# Sequence changes in a minibinder against a Helicobacter phosphoribohydrolase

The target is cytokinin riboside 5'-monophosphate phosphoribohydrolase from Helicobacter.

Target sequence: MKKILKDYEEITESFKILNQYQNVVTIFGGARIPKENKNYKKIQKLAYELAKEGYSIMTGGGPGIMEAANFGAFKAKSKNPNIVSIGLNIQLPHEQEMNPYVEIPLKFQNFFSRKLVFNHNSTAFIVAIGGFGTLDELSEVLVQIATGKHKKIPIILYGKEYWRGFIKWLKKQMLKENLITKQELALLSLADSPKEVLKILKNGIPNPIHHK

Starting binder: MTPAERAEILRMVIHATKSELATSKGKREMQQQGEIVFSPGPPEDTIDALEQILPLAQAALAEAERKARQ

All structures and outcomes here come from computational prediction, not measurement.

## Round 1

The starting binder, the first working design, receives Ile9→Arg + Lys27→Arg. Ile9 touches target Phe15, Lys16 and Asn19, while Lys27 meets target Val143 and forms a salt bridge with Glu140. The calculation strongly disfavors the pair and gives no reliable complex. Placing arginine beside target Lys16 may cause charge repulsion.

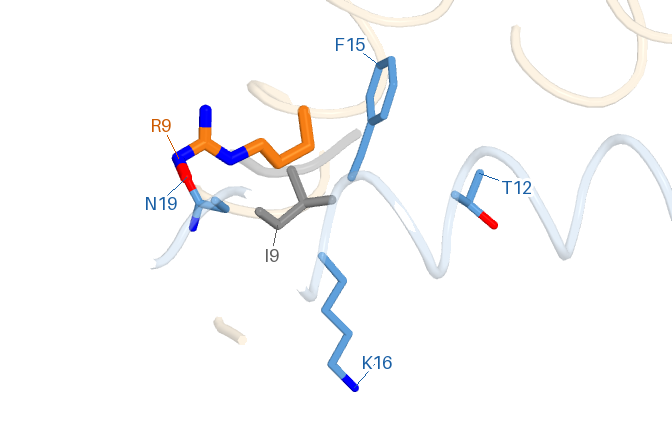
Ile9→Arg, with the old side chain gray, the new one orange, and target Phe15, Lys16 and Asn19 blue. Throughout, dashed lines are the polar contacts of just the one model drawn; a bond that most other predictions lack is treated as absent in the text.

## Round 2

Val13→Asn + Thr23→Tyr alters contacts with target Ile11 and Phe15, and with Gln144 and Thr147, respectively. The variant is strongly disfavored, and its placement is uncertain. Asparagine probably suits the hydrophobic patch poorly, and tyrosine may be too bulky.

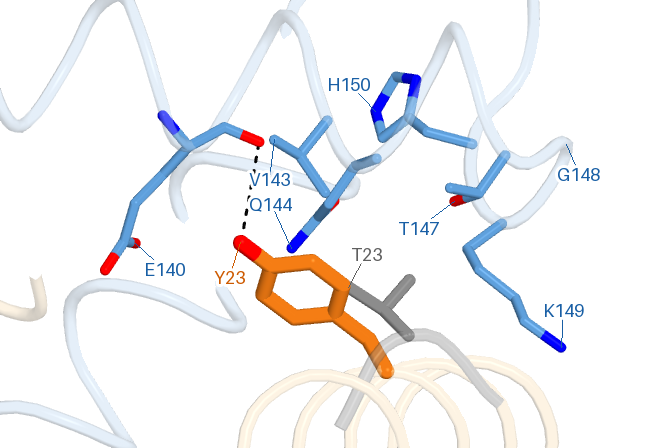
Thr23→Tyr near target Gln144 and Thr147.

## Round 3

Met12→Asp + Thr46→Leu replaces a methionine against target Phe15 and Asn19 and a threonine against Phe112. The calculation disfavors it. Leu46 retains its partner, but Asp12 reaches only Phe15, where a short, charged side chain is plausibly a poor match.

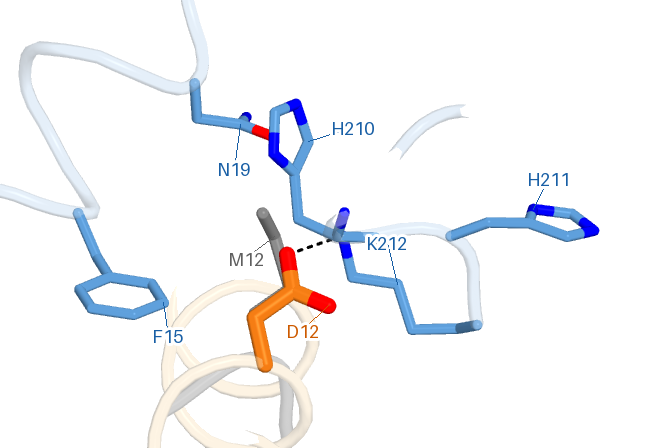
Met12→Asp beside target Phe15 and Asn19.

## Round 4

Next comes Glu20→Arg + Ala49→Gln. Glu20 rests against target Leu116 and His120 and hydrogen-bonds to Asn119, His120 and Gln144; Ala49 touches target Phe112. This pair is disfavored.

Arg20 keeps target Leu116 but trades the hydrogen bonds for a salt bridge to Glu140. Gln49 adds target Ile4, while binder Ile53 loses target Tyr8. The lost hydrogen bonds likely outweigh the gains.

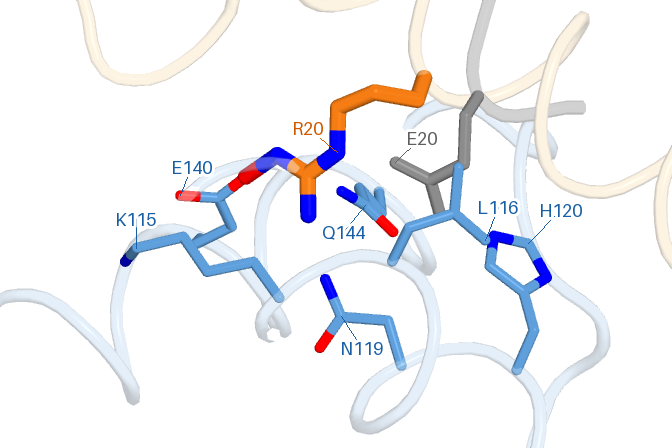
Glu20→Arg among target Asn119, His120, Glu140 and Gln144.

## Round 5

Met12→Glu + Val13→Ala changes two neighbors of target Phe15, which also touch Asn19 and Ile11, respectively. The result is strongly disfavored, with no dependable binding geometry. Added charge and reduced hydrophobic cover around Phe15 could both contribute.

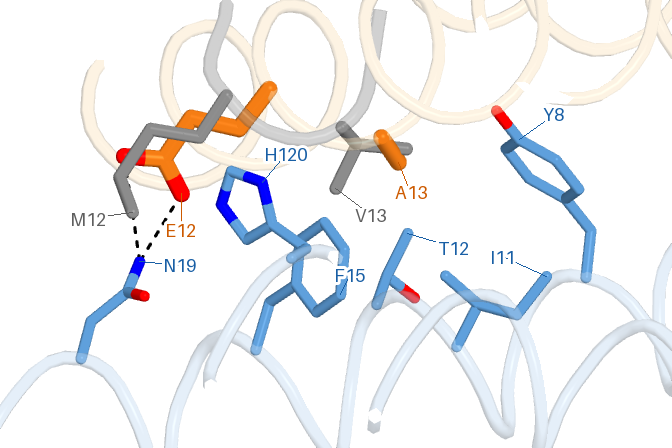
Met12→Glu + Val13→Ala around target Ile11, Phe15 and Asn19.

## Round 6

The changes are Ala16→Leu + Thr23→His + Met30→Leu + Ala49→Ile. On the target, Ala16 contacts Phe15, Leu116 and His120; Thr23 meets Gln144 and Thr147; Met30 grazes Ala146 and Thr147; and Ala49 touches Phe112. The calculation strongly disfavors the set and cannot place the binder reliably. Crowding at either former alanine is one possible cause.

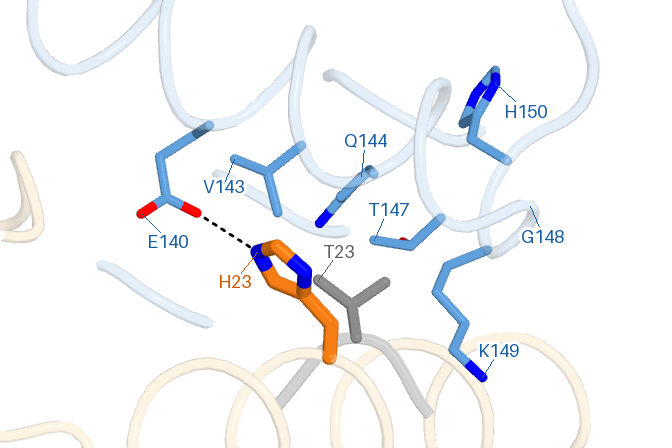
Thr23→His near target Gln144 and Thr147.

## Round 7

Glu20→Pro + Leu56→Tyr replaces the glutamate bonded to target Asn119, His120 and Gln144 and a leucine against Tyr8. It is strongly disfavored, leaving no credible complex. Proline cannot make those side-chain hydrogen bonds and probably distorts the binder's first helix.

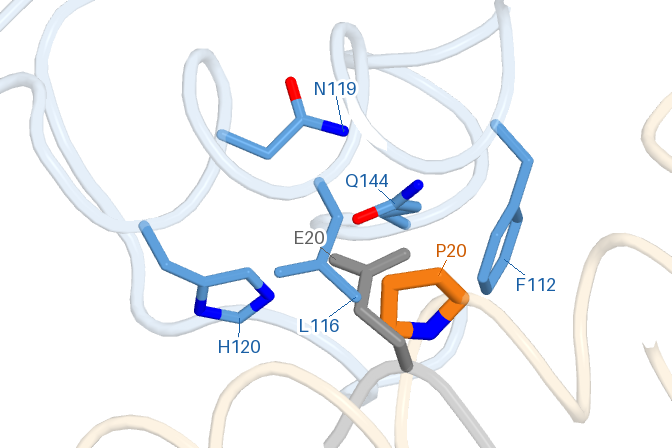
Glu20→Pro facing target Asn119, His120 and Gln144.

## Round 8

This round combines Ala16→His + Ser19→Thr + Ala57→Thr + Ala60→Met. Ala16 sits against target Phe15, Leu116 and His120, and Ser19 brushes His120 and His150. In the binder's second helix, Ala57 and, faintly, Ala60 touch target Tyr8. The combination is strongly disfavored, and its contacts are uncertain. Every side chain grows, so crowding is plausible, particularly at position 16.

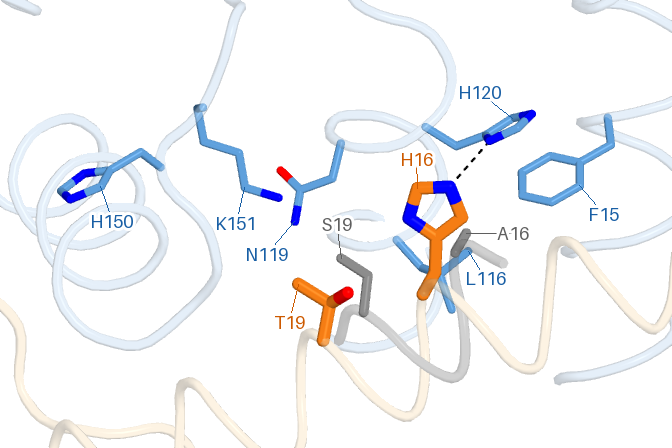
Ala16→His + Ser19→Thr near target Phe15, Leu116 and His120.

## Round 9

Val13→Arg + Ala16→Gly + Glu20→Ile + Leu56→Met alters the helix face meeting target Ile11, Phe15, Leu116 and His120, plus a contact with Tyr8. The calculation strongly disfavors it, and no trustworthy arrangement emerges. Charge in a hydrophobic patch, a more flexible helix and lost hydrogen bonds are all candidate causes.

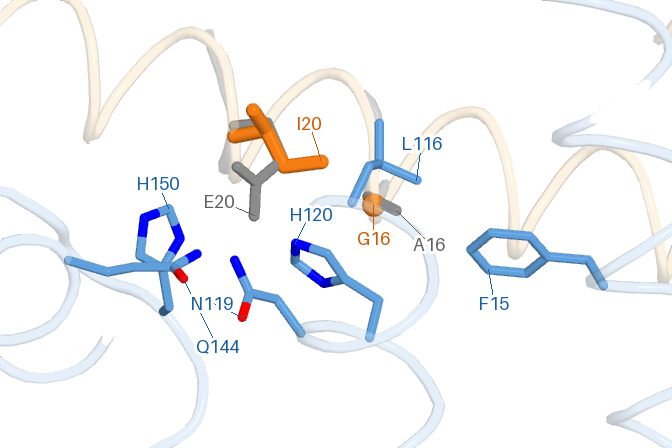
Glu20→Ile + Ala16→Gly, overlaid on the working design's pose, near target Phe15, Leu116 and His120.

## Round 10

Arg6→Glu + Met12→Gln changes an arginine without a lasting target contact and the methionine beside target Phe15 and Asn19. The pair is favored and becomes the working design.

Gln12 stays against target Phe15 and hydrogen-bonds to Asn19, while binder Phe38 gains contact with target Ser139. The neutral amide may help, though its effect cannot be separated from the charge reversal at position 6.

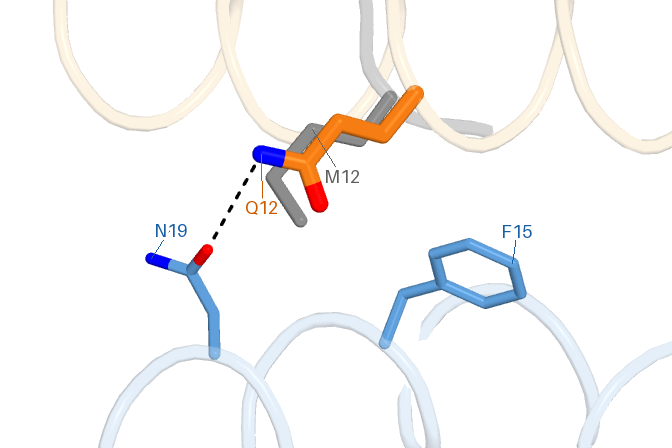
Met12→Gln beside target Phe15 and Asn19.

## Round 11

In Ile9→Glu + Thr23→Asn, the isoleucine touches target Phe15, Lys16 and Asn19, and the threonine touches Gln144. The calculation strongly disfavors the changes.

Glu9 hydrogen-bonds to the backbone of target Lys16 but leaves Phe15 and Asn19, and Asn23 bonds to target Thr147. Binder Glu20 loses its bond to target Gln144, and binder Phe38 leaves target Ser139. The new bonds apparently do not repay these losses.

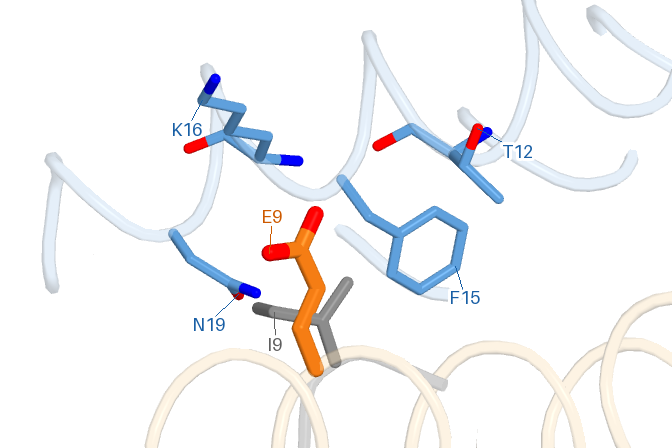
Ile9→Glu near target Phe15, Lys16 and Asn19.

## Round 12

Thr17→Ile + Ser19→Tyr replaces a threonine grazing target Leu116 and a serine hydrogen-bonded to the backbone of target Lys149. The variant is disfavored.

Ile17 remains peripheral, while Tyr19 touches target His120 and bonds to the backbone of Lys149, His150 and Lys151. Binder Lys27 and Phe38 lose target Val143 and Ser139, respectively, suggesting that accommodating the ring has costs elsewhere.

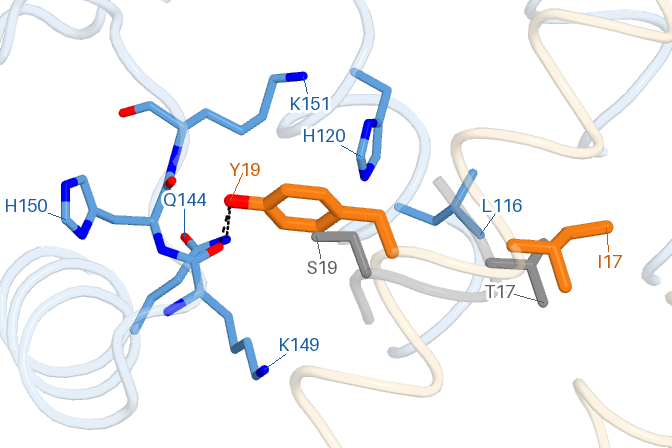
Thr17→Ile + Ser19→Tyr with target Leu116, His120 and Lys149 to Lys151.

## Round 13

The set is Leu10→Tyr + Ser19→Asn + Phe38→His + Leu56→Glu. On the target, Leu10 skims Tyr8 and Thr12, Ser19 bonds to the Lys149 backbone, Phe38 meets Asp136 and Ser139, and Leu56 touches Tyr8. The calculation disfavors it.

Tyr10 now meets target Thr12, Asn19 meets His120, and Glu56 meets Leu5 and Tyr8, while His38 disengages. Binder Glu6 and Ile53 gain target Lys16 and Ile4, but binder Gln12 loses its bond to target Asn19, and binder Ala22 leaves target Lys149. These mixed shifts identify no single cause.

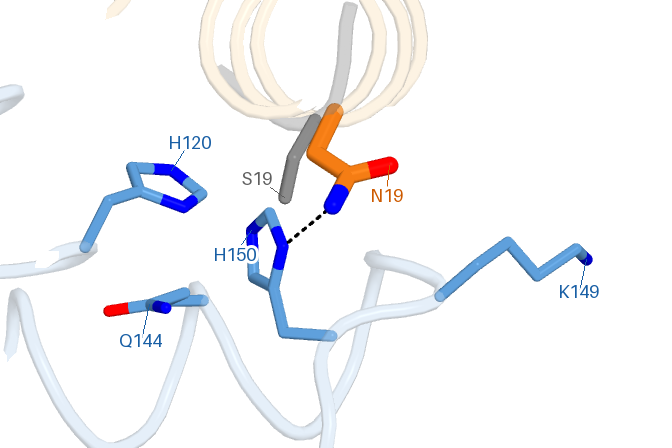
Ser19→Asn near target His120 and Lys149.

## Round 14

Ile36→Pro + Phe38→Leu falls in the binder's loop, where Ile36 has no persistent partner and Phe38 touches target Asp136 and Ser139. Favored by the calculation, both changes enter the working design. Pro36 stays off the target and Leu38 only brushes Ser139, so contacts do not explain the gain; proline might stiffen the loop.

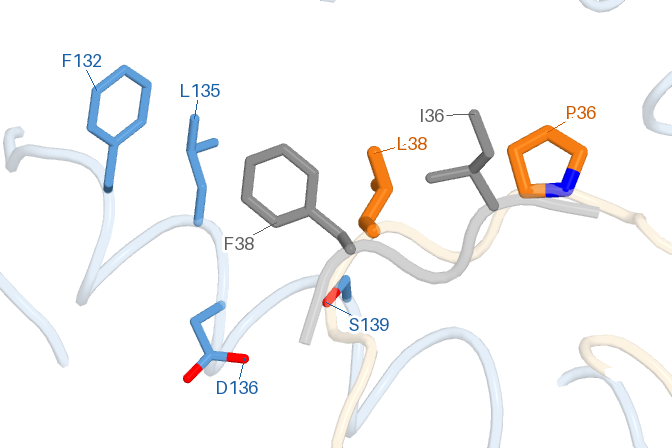
Ile36→Pro + Phe38→Leu near target Asp136 and Ser139.

## Round 15

Glu6→Arg + Val13→Ala + Ser19→Asp + Ala22→Leu follows. Val13 rests on target Phe15, Glu6 grazes Lys16, Ser19 skims His120 and His150, and Ala22 has no consistent partner. The set is strongly disfavored, with no reliable placement. As in round 5, shrinking Val13 may leave Phe15 poorly covered, although neither round isolates that change.

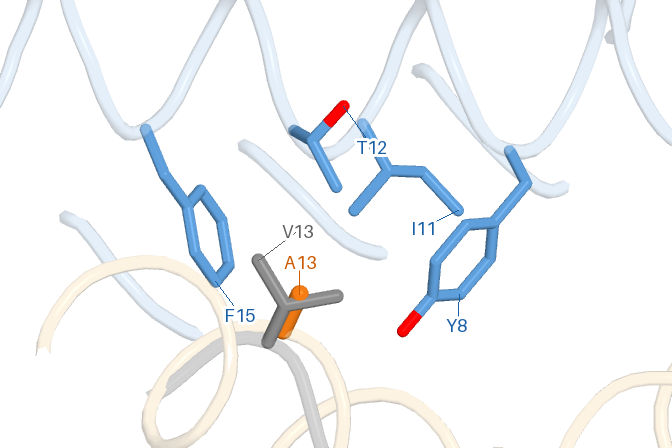
Val13→Ala beside target Ile11 and Phe15.

## Round 16

The changes are Gln12→Met + Ser19→Asp + Met30→Gly + Pro42→Asp. Gln12 touches target Phe15 and bonds to Asn19. Ser19 lightly contacts target His120 and His150, Met30 grazes Thr147, and Pro42 has no stable partner. The calculation favors the set, which is carried forward.

Met12 keeps target Phe15, and Asp19 lies against target His120 and hydrogen-bonds to Gln144. Gly30 and Asp42 make no lasting contact. Asp19 may extend the polar network around binder Glu20, though its presence in round 15 shows that it does not guarantee a gain.

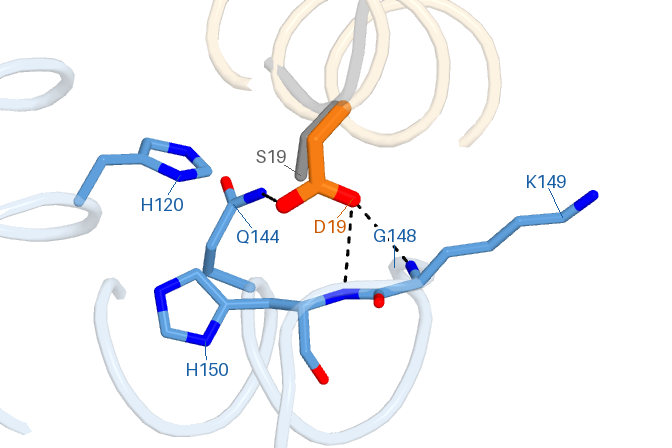
Ser19→Asp near target His120 and Gln144.

## Round 17

In Glu20→Arg + Leu38→Val + Leu56→Ile + Ala57→Leu, the glutamate bonds to target Asn119, His120 and Gln144. Leu38 skims target Asp136 and Ser139, while Leu56 and, marginally, Ala57 touch Tyr8. The variant is strongly disfavored.

Ile56 and Leu57 contact target Tyr8, Val38 disengages, and binder Asp19 gains a bond to target His120. Arg20 pairs with target Glu140 and bonds to Gln144, but loses Asn119 and His120 and approaches Lys115. Lost bonds and like-charge repulsion are likely costs.

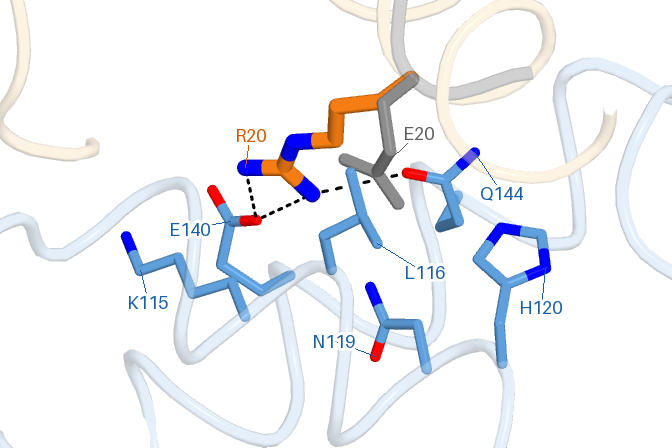
Glu20→Arg among target Lys115, His120, Glu140 and Gln144.

## What the predictions favor

The best design comes from round 16 and is strongly favored over the start, with a confidently predicted interface. It carries Arg6→Glu + Ser19→Asp + Met30→Gly + Ile36→Pro + Phe38→Leu + Pro42→Asp.

Final binder: MTPAEEAEILRMVIHATKDELATSKGKREGQQQGEPVLSPGDPEDTIDALEQILPLAQAALAEAERKARQ

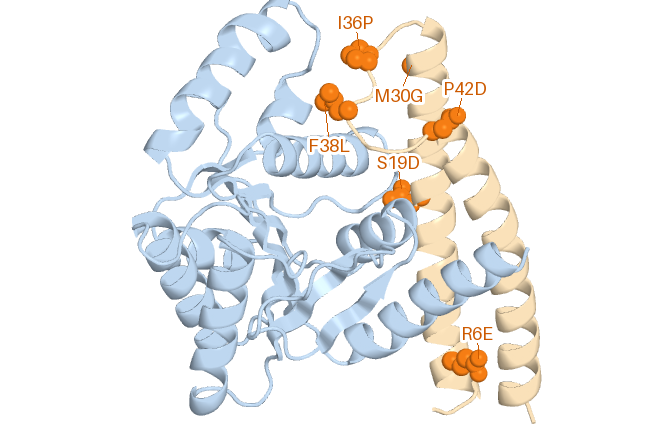
The final complex, with the target pale blue, the binder pale orange and side chains that differ from the start as orange spheres.

Because every round combines changes, preferences at single positions are inferences. On the binder's first helix, the predictions favor hydrophobic Ile9 and Val13, uncharged methionine or glutamine at position 12, and small Ala16 around target Phe15. Farther along, they favor polar side chains: Asp19 and Glu20 at target His120 and Gln144, Thr23 at Gln144, and positive Lys27 opposite Glu140.

In the binder's loop, Ser39 bonds to target Glu140 and Pro40 touches Phe111. The second helix supplies a mostly nonpolar face, with Thr46, Ala49, Leu50 and Ile53 against target Phe112, and Ile53 and Leu56 against Tyr8.

The predictions disfavor designs that put charge at binder position 9 or an acid at 12, shrink Val13 or make it polar, enlarge Ala16 or Thr23, or replace Glu20. They generally favor preserving the cover over target Phe15 and the hydrogen bonds of binder Glu20 over adding contacts at their expense.